Scientist: The site's most distinctive residue is an isoleucine amid a glycine-rich loop. The target is the putative catalytic core of a MazG NTP pyrophosphohydrolase from unclassified Candidatus Dadabacteria.

Target sequence: MGGHYFEGEKALERLGDLTELICRIAEGGGIGHEDETLLEELLRDMGSALRERDVPRAKKLVTRMLSDVLGYDQVRARFVMQNHLNKNAGWD

Starting antibody Fv, heavy and light: VH: EVQLVESGGGLVQPGGSLRLSCAASGFTLDDAFIHWVRQAPGKGLEWVAVVFDKLSYINYADSVKGRFTISADTSKNTAYLQMNSLRAEDTAVYYCSRLDIDGPSALDYWGQGTLVTVSS VL: DIQMTQSPSSLSASVGDRVTITCRASQDIGDGLAWYQQKPGKAPKLLIYSADTLQSGVPSRFSGSRSGTDFTLTISSLQPEDFATYYCQQGASPKRGWTFGQGTKVEIK

This is the structural model for those sequences.
């Protein structure tokens, strides 16, 4: 197994974990109908990206969840997403 | 039991600085947003700032942006509010409170408050 | 920013009265509204979250409801310990921030 395959599977797992944390935060708040609809669409697309093992698309979707659902600016959303992927210790 | 204890309030001159602490027990800052809410004498509640350290989330009310800095030290389970360039209108009781990411979507536990007075 | 318009600013009522306080959000906040009670010299106490969910330990005479962007706190039969100031707060998600209404002081008639 090449390191590229191994690295991609780890990235998908970590992006999934971050998606679950975003959902927990969003579920704790009553988000408005428009944001609720957007999150549902992003989660459907995320499910598809994970099934297809599409790492670039999964990264883009998580970044959109951070920016468009949780309100991070675009630069900060990308930083938080990438920082989460790079942590070896304890997202937990 | 869940507790939040504010400290660091006092009397300060306009233009001065003060650092408030919010010591948490009974839960970890990894699991909650920590908020600062203030109340000027005889006035209503005003939201000030929030931190959720696990996702590097920080936000401020417009009235304090650029002057106040919120932070968290998870090793001490303590949040801080650094207040610079203080003005008379910052005079208030400052509360810290929590929003548990798995609990009520609301500020369910509050500290006792610490008084900040900005006066010549 | 989301504005919360709370009314009335104050009211006088007698023990046993039904009291209604309203908040209107300037935008759709879903169910992301909480109600707090504050007595003089004390920190606020959470009463209701998610528009209509009663916090543990809060008496059942308190209730909340929502119609679109209009939210209501009702005290079905006012008790002596209910004379306080009540605040609504929107806090739907980190995106919209957190905003308090200006408060409603409930006084004994």
């Amino acid at each position: 197994m090449g390191g590229h395959y191994f690295e991609g599977e780890k990235a998908l797992e970590r992006l999934g974990d971050l998606t679950e944390l975003i959902c927990r935060i969003a579920e704790g708040g009553g988000i408005g109908h428009e944001d609720e609809t957007l999150l549902e669409e992003l989660l459907r697309d995320m499910g598809s990206a994970l099934r297809e093992r599409d790492v670039p698309r999964a990264k883009k979707l998580v970044t959109r969840m951070l920016s468009d659902v949780l309100g991070y600016d675009q630069v900060r959303a990308r930083f938080v997403m990438q920082n989460h992927l790079n942590k070896n210790a304890g997202w937990d | 039991e869940v507790q939040l204890v504010e400290s660091g309030g006092g009397l300060v001159q306009p233009g001065g600085s003060l650092r408030l602490s919010c010591a948490a027990s009974g839960f970890t800052l990894d699991d909650a947003f920590i908020h600062w809410v203030r109340q000027a004498p005889g006035k209503g509640l005003e939201w000030v700032a929030v931190v959720f350290d696990k996702l590097s989330y920080i936000n401020y009310a417009d009235s304090v942006k650029g002057r106040f800095t919120i932070s968290a030290d998870t090793s001490k389970n303590t949040a801080y509010l650094q207040m610079n360039s203080l003005r008379a209108e910052d005079t208030a009781v400052y509360y810290c409170s929590r929003l548990d990411i798995d609990g009520p979507s609301a500020l369910d536990y509050w500290g006792q408050g610490t008084l900040v007075t900005v006066s010549s | 920013d989301i504005q919360m318009t709370q009314s009335p600013s104050s009211l006088s009522a007698s023990v046993g009265d039904r009291v209604t306080i309203t908040c209107r959000a300037s935008q759709d906040i879903g169910d992301g509204l909480a109600w707090y009670q504050q007595k003089p010299g004390k920190a606020p106490k959470l009463l209701i979250y998610s528009a209509d969910t009663l916090q543990s330990g809060v008496p059942s005479r308190f209730s909340g409801s929502r119609s679109g962007t209009d939210f209501t706190l009702t005290i079905s039969s006012l008790q002596p310990e209910d004379f306080a100031t009540y605040y609504c707060q929107q806090g739907a998600s980190p995106k919209r921030g957190w905003t308090f209404g200006q408060g409603t002081k409930v006084e004994i008639k």

Colleague: That is target I31, numbering sequentially along each chain rather than by an antibody scheme. Every structure and outcome here is computed, not measured. Each variant is compared with the parent sequence, the best so far, and only improvements carry forward.

Scientist: Can you tell me whether heavy S56L+Y57F improves affinity?

Colleague: Yes, predicted affinity improves, making this the parent sequence. Heavy L56 keeps serine's backbone hydrogen bond to target R76 and reaches target F79 and V80, while heavy F57 still lies against target Y72. Covering that hydrophobic patch plausibly helps, though neither mutation is isolated.

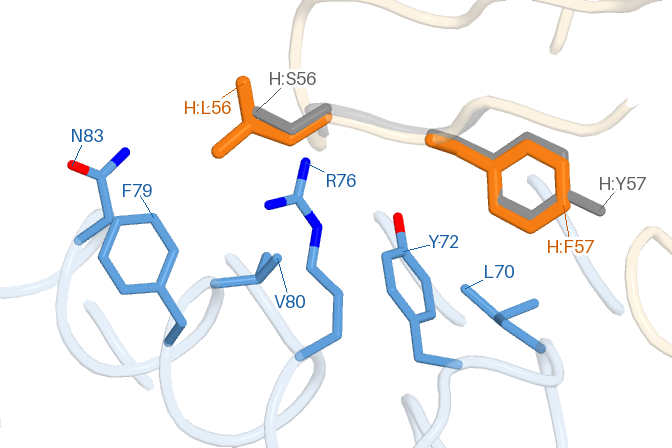
Heavy S56L+Y57F near target Y72, R76, F79 and V80, with old side chains gray, new ones orange and target residues blue. The close-ups each come from a single predicted structure, whose polar contacts are dashed; the description keeps to bonds found in a majority of the models.

Scientist: Could light D28K+S93I boost binding?

Colleague: No, it is predicted to reduce binding. Light I93 fits against target I31, which serine only grazes, but light K28 loses aspartate's hydrogen bond to the target H33 backbone. Lysine cannot accept that bond, which may outweigh the gain.

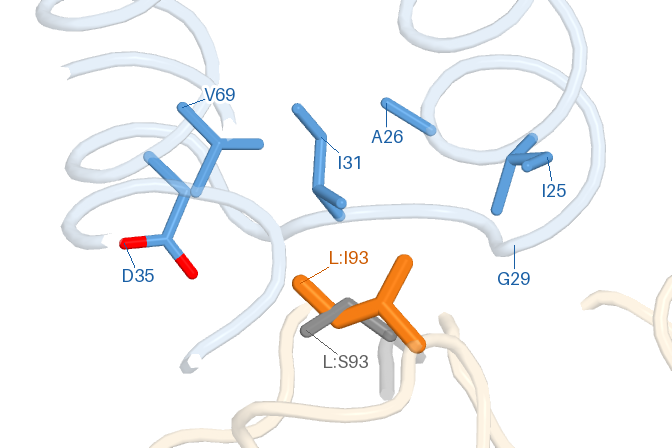
Light S93I near target I31 and V69.

Scientist: Does heavy D102E+S105N with light G30K sacrifice binding strength?

Colleague: Yes, predicted strength falls sharply. Heavy E102 keeps the salt bridge to target R24, heavy N105 shifts its hydrogen bond from target G28 to G29, and light K30 reaches target G32 and H33. But heavy I101 and light P94 leave target I25, and light D28 loses its bond, suggesting a disturbed fit.

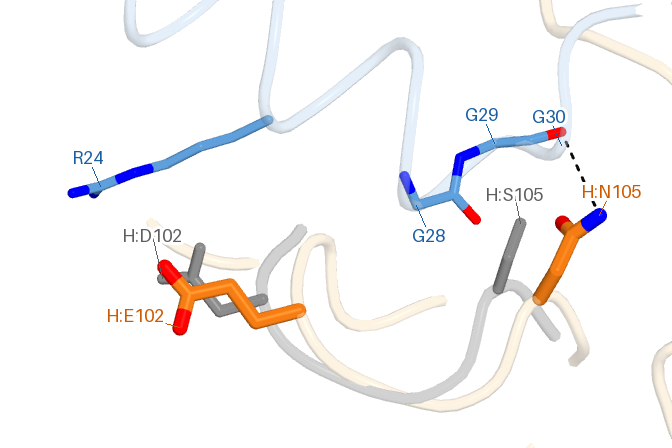
Heavy S105N+D102E near target R24, G28 and G29.

Scientist: Quick question: does heavy L56V+I101L with light G32D bind better?

Colleague: No, it is predicted to bind worse. Heavy L101 adds target R24 and light D32 meets target G30, but the shorter heavy V56 misses target F79 and V80. Light R96 also loses its salt bridge to target D35.

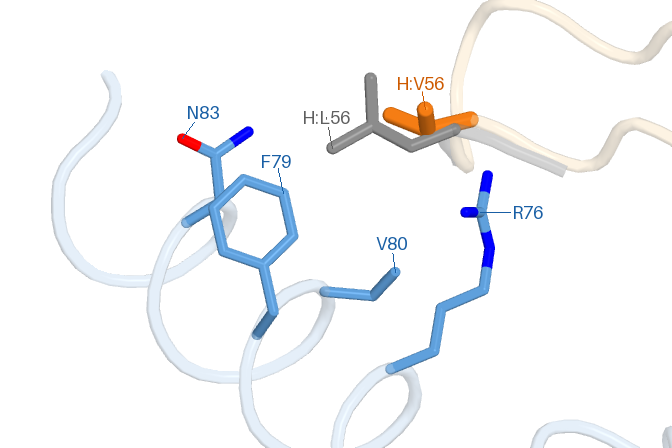
Heavy L56V near target F79 and V80.

Scientist: Does heavy F57L+S105R with light S93L improve affinity?

Colleague: Yes, predicted affinity improves, and this becomes the parent sequence. Heavy L57 retains target Y72, and heavy R105 hydrogen-bonds to the backbone of target E27 instead of G28. Light L93 nestles against target A26, I31, D35 and V69, possibly offsetting heavy I101's departure from target I25.

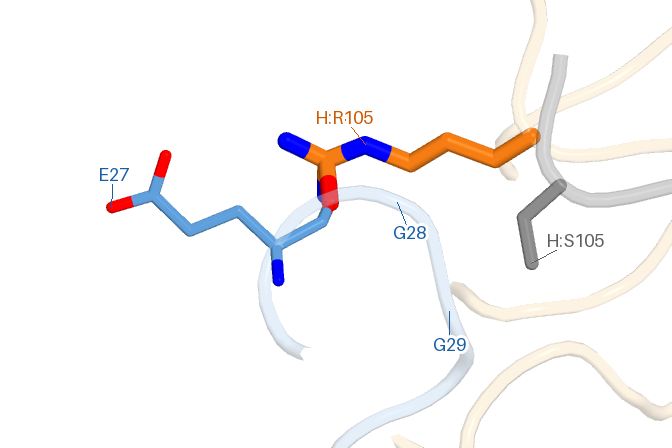
Heavy S105R near target E27, G28 and G29.

Scientist: Could light D28G+I29V+G32R strengthen binding?

Colleague: No, predicted binding drops steeply. Light G28 gives up target G32 and the H33 hydrogen bond, light V29 loses its faint loop contacts, and light R32 merely brushes the loop. Nothing appears to replace the aspartate's grip.

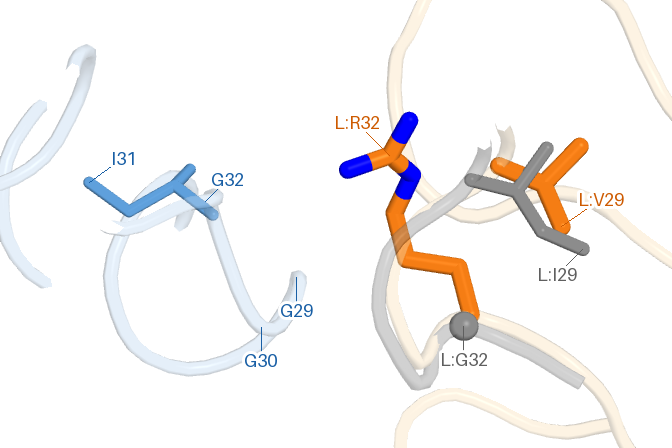
Light G32R+I29V near target G29 to G32, with the old binder overlaid on the new pose.

Scientist: Does heavy R105S with light A92Y cost binding strength?

Colleague: Yes, a great deal in the prediction. Heavy S105 bonds to target G28 rather than E27, and light Y92 extends from target G29 to I25 and G28. Light D28 loses both its contacts, so the bulky ring may be repositioning the light chain.

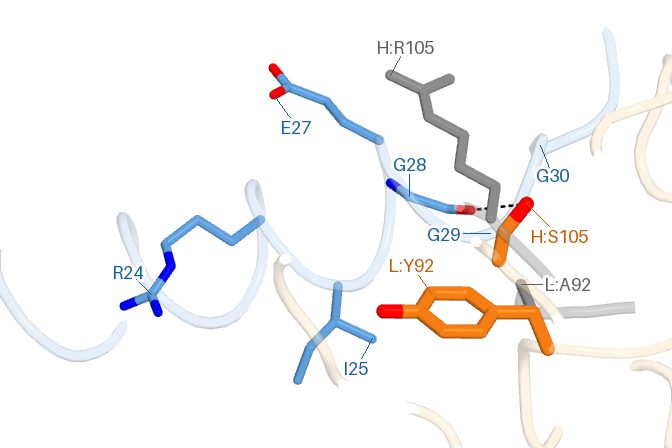
Light A92Y and heavy R105S near target I25, E27, G28 and G29.

Scientist: Does heavy R105G with light G32H+A92N bind better?

Colleague: No, it is predicted to bind far worse. Heavy G105 and light H32 bond to the backbones of target G28 and I31 respectively, but light N92 only skims the loop. Light D28 detaches and light P94 leaves target I25, losses the new bonds apparently cannot cover.

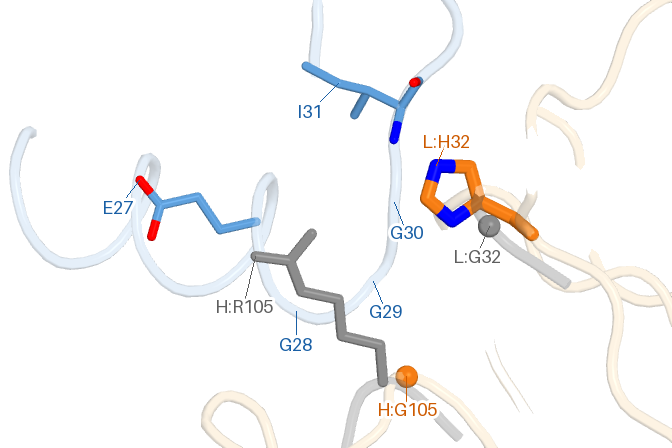
Heavy R105G and light G32H near target G28, G30 and I31.

Scientist: Tell me whether heavy L57F with light A92Y+L93S improves affinity.

Colleague: No, predicted affinity drops. Heavy F57 keeps target Y72, while light Y92 and S93 make backbone hydrogen bonds with target I31 and G30 respectively. Surrendering leucine's reach to target A26, D35 and V69 may hurt, as may losing light D28's contacts.

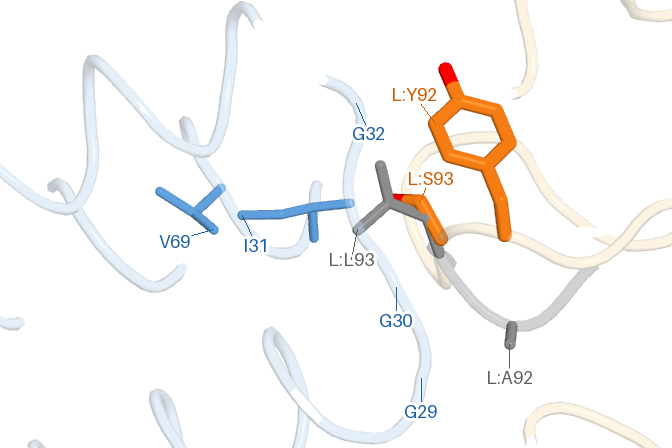
Light A92Y+L93S near target G30, I31 and V69, with the old binder overlaid on the new pose.

Scientist: Could light A92Y+L93S+P94I boost binding?

Colleague: Yes, predicted binding rises, giving a new parent sequence. The pose shifts: light Y92 lies along target G32 and H33, hydrogen-bonding to E34 and the H33 backbone, while light D28 loses its earlier contacts. Light S93 keeps target I31, and light I94 trades proline's contacts with target I25 and L70 for a backbone bond with G30. Heavy L55 gains target L18 and I25. Replacing proline frees a backbone NH and may permit this arrangement, although the previous variant also differs at heavy 57.

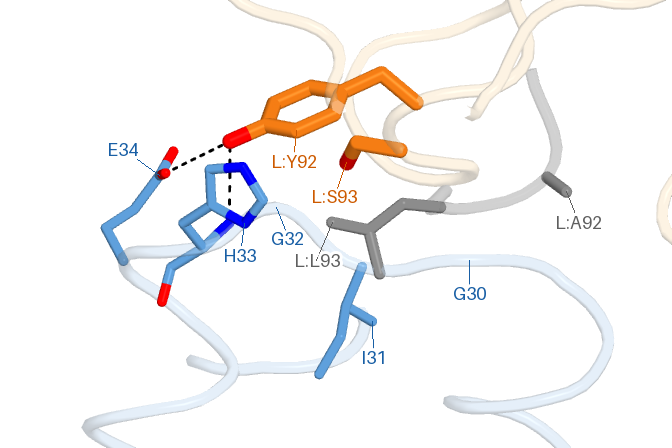
Light A92Y+L93S near target I31, H33 and E34, with the old binder overlaid on the new pose.

Scientist: Does heavy R105E with light S93N sacrifice strength?

Colleague: Yes, predicted strength falls greatly. Heavy R105 now spans target G28 to G30, whereas glutamate sits against G28 and acidic E27, perhaps unfavorably. Light N93 exchanges target I31 for a hydrogen bond to D35, and heavy I101 leaves target I25.

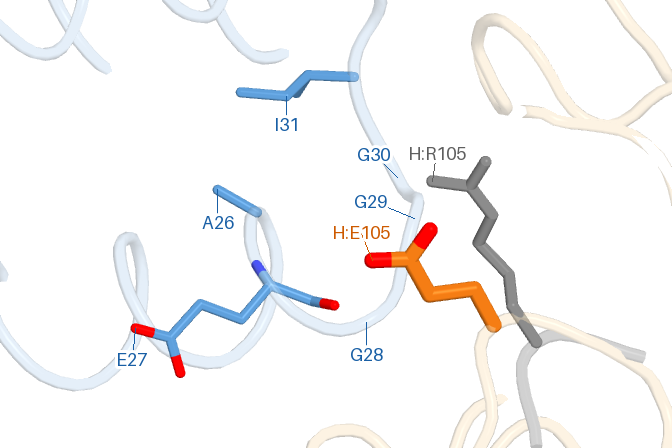
Heavy R105E near target E27 to G30.

Scientist: Does heavy F52L with light S93D bind better?

Colleague: No, it is predicted to bind worse. Heavy L52 still touches target I25 and light D93 still touches target I31, but the aspartate approaches target D35. Repulsion between them is a plausible cause.

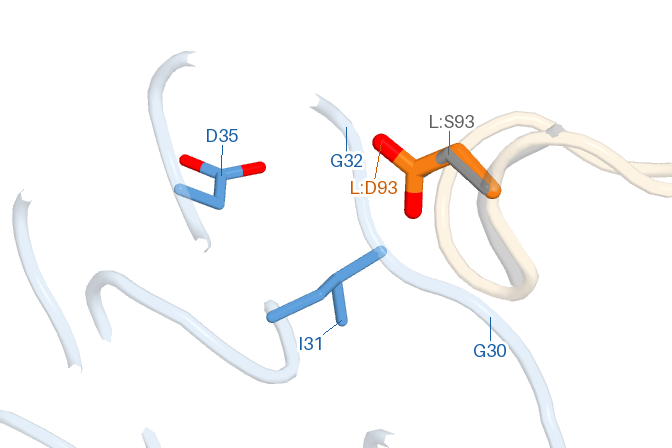
Light S93D near target I31 and D35.

Scientist: Does heavy L56A+D102K+R105L improve affinity?

Colleague: No, predicted affinity drops sharply. The model cannot place this variant reliably, so its contacts are unknown. Presumably alanine is too short for target F79 and V80, lysine opposes target R24, and leucine lacks arginine's reach along the glycines.

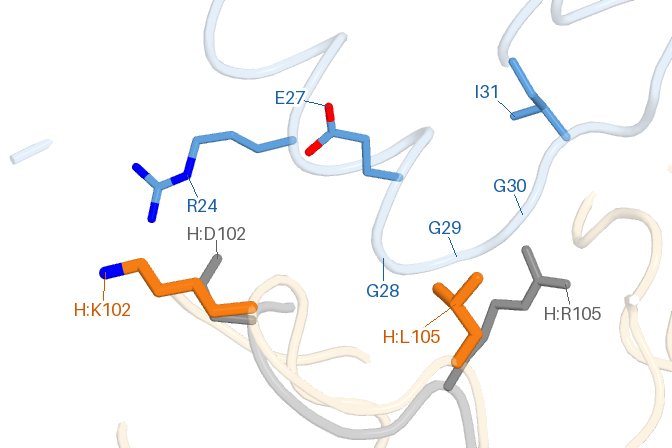
Heavy R105L+D102K near target R24 and G28 to G30.

Scientist: Could light I94L+R96N boost binding?

Colleague: No, it is expected to reduce binding greatly. Light L94 loses the backbone bond with target G30, and neutral light N96 forfeits arginine's salt bridge, which in this pose is with target E34. Either loss could matter.

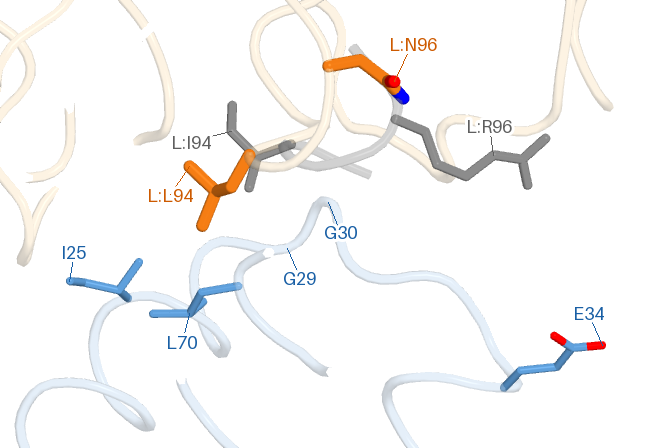
Light I94L+R96N near target G30 and E34.

Scientist: Does heavy L55K+R105S give up strength?

Colleague: Yes, predicted strength plunges, and no dependable pose emerges. Heavy L55 sits among target L18, L21, I25 and V80, where a charge is probably costly. Serine may also cover less of the glycine stretch.

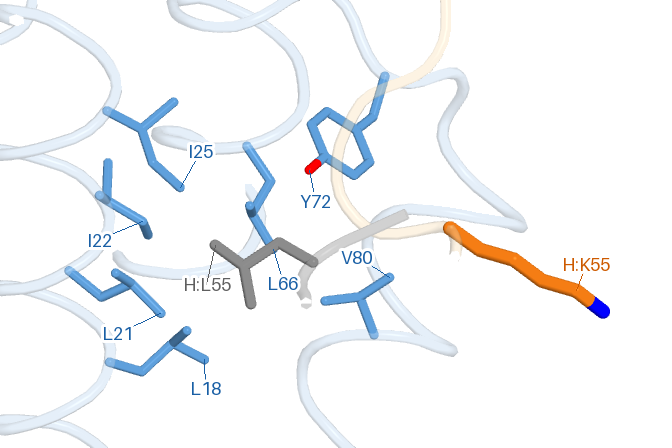
Heavy L55K near target L18, L21, I25 and V80, with the variant overlaid on the parent sequence's pose.

Scientist: Does heavy I101Y+R105M with light D28F bind better?

Colleague: No, it is predicted to bind far worse, and its placement is too uncertain to show why. Tyrosine might crowd target R24 and I25, methionine drops arginine's charge, and phenylalanine cannot make the hydrogen bond light D28 has with target H33 in the parent sequence.

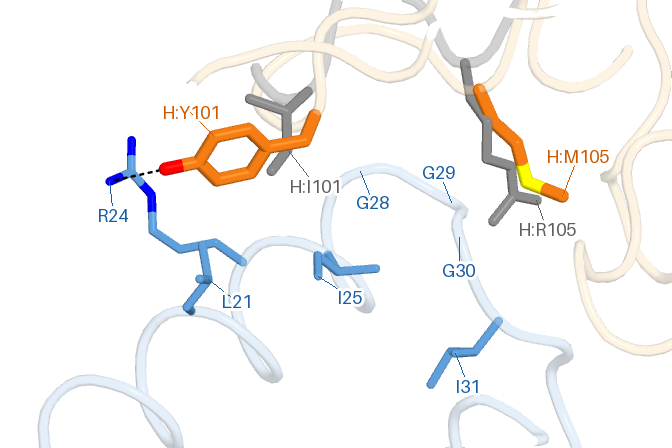
Heavy R105M+I101Y near target R24, I25 and G28 to G30.

Scientist: Tell me whether heavy F33T+I101D+R105H raises affinity.

Colleague: No, predicted affinity falls steeply. Heavy T33 and D101 largely abandon target I25, plausibly because smaller polar groups cover it poorly. Heavy H105 retains only target G29, and heavy D31 replaces D102 as target R24's salt-bridge partner.

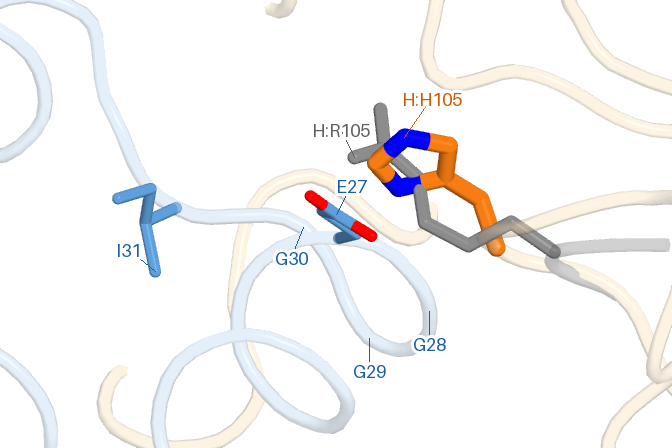
Heavy R105H near target G28 to G30.

Scientist: Could heavy L57V with light I94P boost binding?

Colleague: No, predicted binding is much weaker. Heavy V57 still touches target Y72 but loses its backbone bond there and the contact with target L70. Light P94 loses the target G30 bond and light Y92 its target H33 bond, consistent with proline disfavoring this pose.

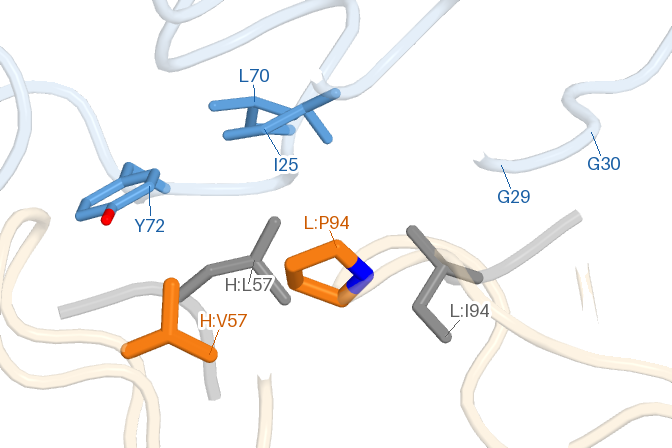
Heavy L57V and light I94P near target G30, L70 and Y72.

Scientist: Which design comes out best overall?

Colleague: The one carrying heavy S56L+Y57L+S105R and light A92Y+P94I, with light 93 back to serine. It is predicted to bind far better than the start, with a confidently modelled interface.

Final sequence: VH: EVQLVESGGGLVQPGGSLRLSCAASGFTLDDAFIHWVRQAPGKGLEWVAVVFDKLLLINYADSVKGRFTISADTSKNTAYLQMNSLRAEDTAVYYCSRLDIDGPRALDYWGQGTLVTVSS VL: DIQMTQSPSSLSASVGDRVTITCRASQDIGDGLAWYQQKPGKAPKLLIYSADTLQSGVPSRFSGSRSGTDFTLTISSLQPEDFATYYCQQGYSIKRGWTFGQGTKVEIK

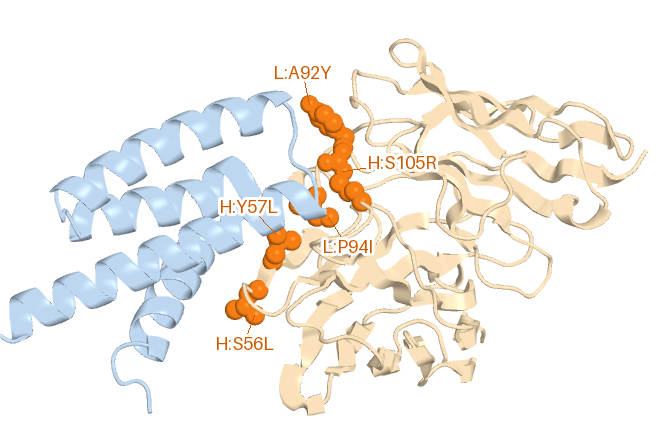
The final complex, target pale blue and binder pale orange, with side chains that differ from the start as orange spheres.

Scientist: So what does this target want from a binder?

Colleague: The predictions favor hydrophobic cover for its helices: leucines at heavy 55, 56 and 57 against target L18, L21, L70, Y72, F79 and V80, with heavy F33, F52 and I101 around target I25. Along the glycine-rich stretch, they favor long heavy R105, light Y92 paired with I94, and hydrogen bonding from light D28 to target H33. Charges pair up: heavy D102 with target R24, light K95 with target D35, and light R96 with target E34.

They disfavor shortening those leucines, putting charge into the hydrophobic patch, placing an acid near target D35, and replacing heavy R105. These mutations come in groups, so each individual preference remains an inference.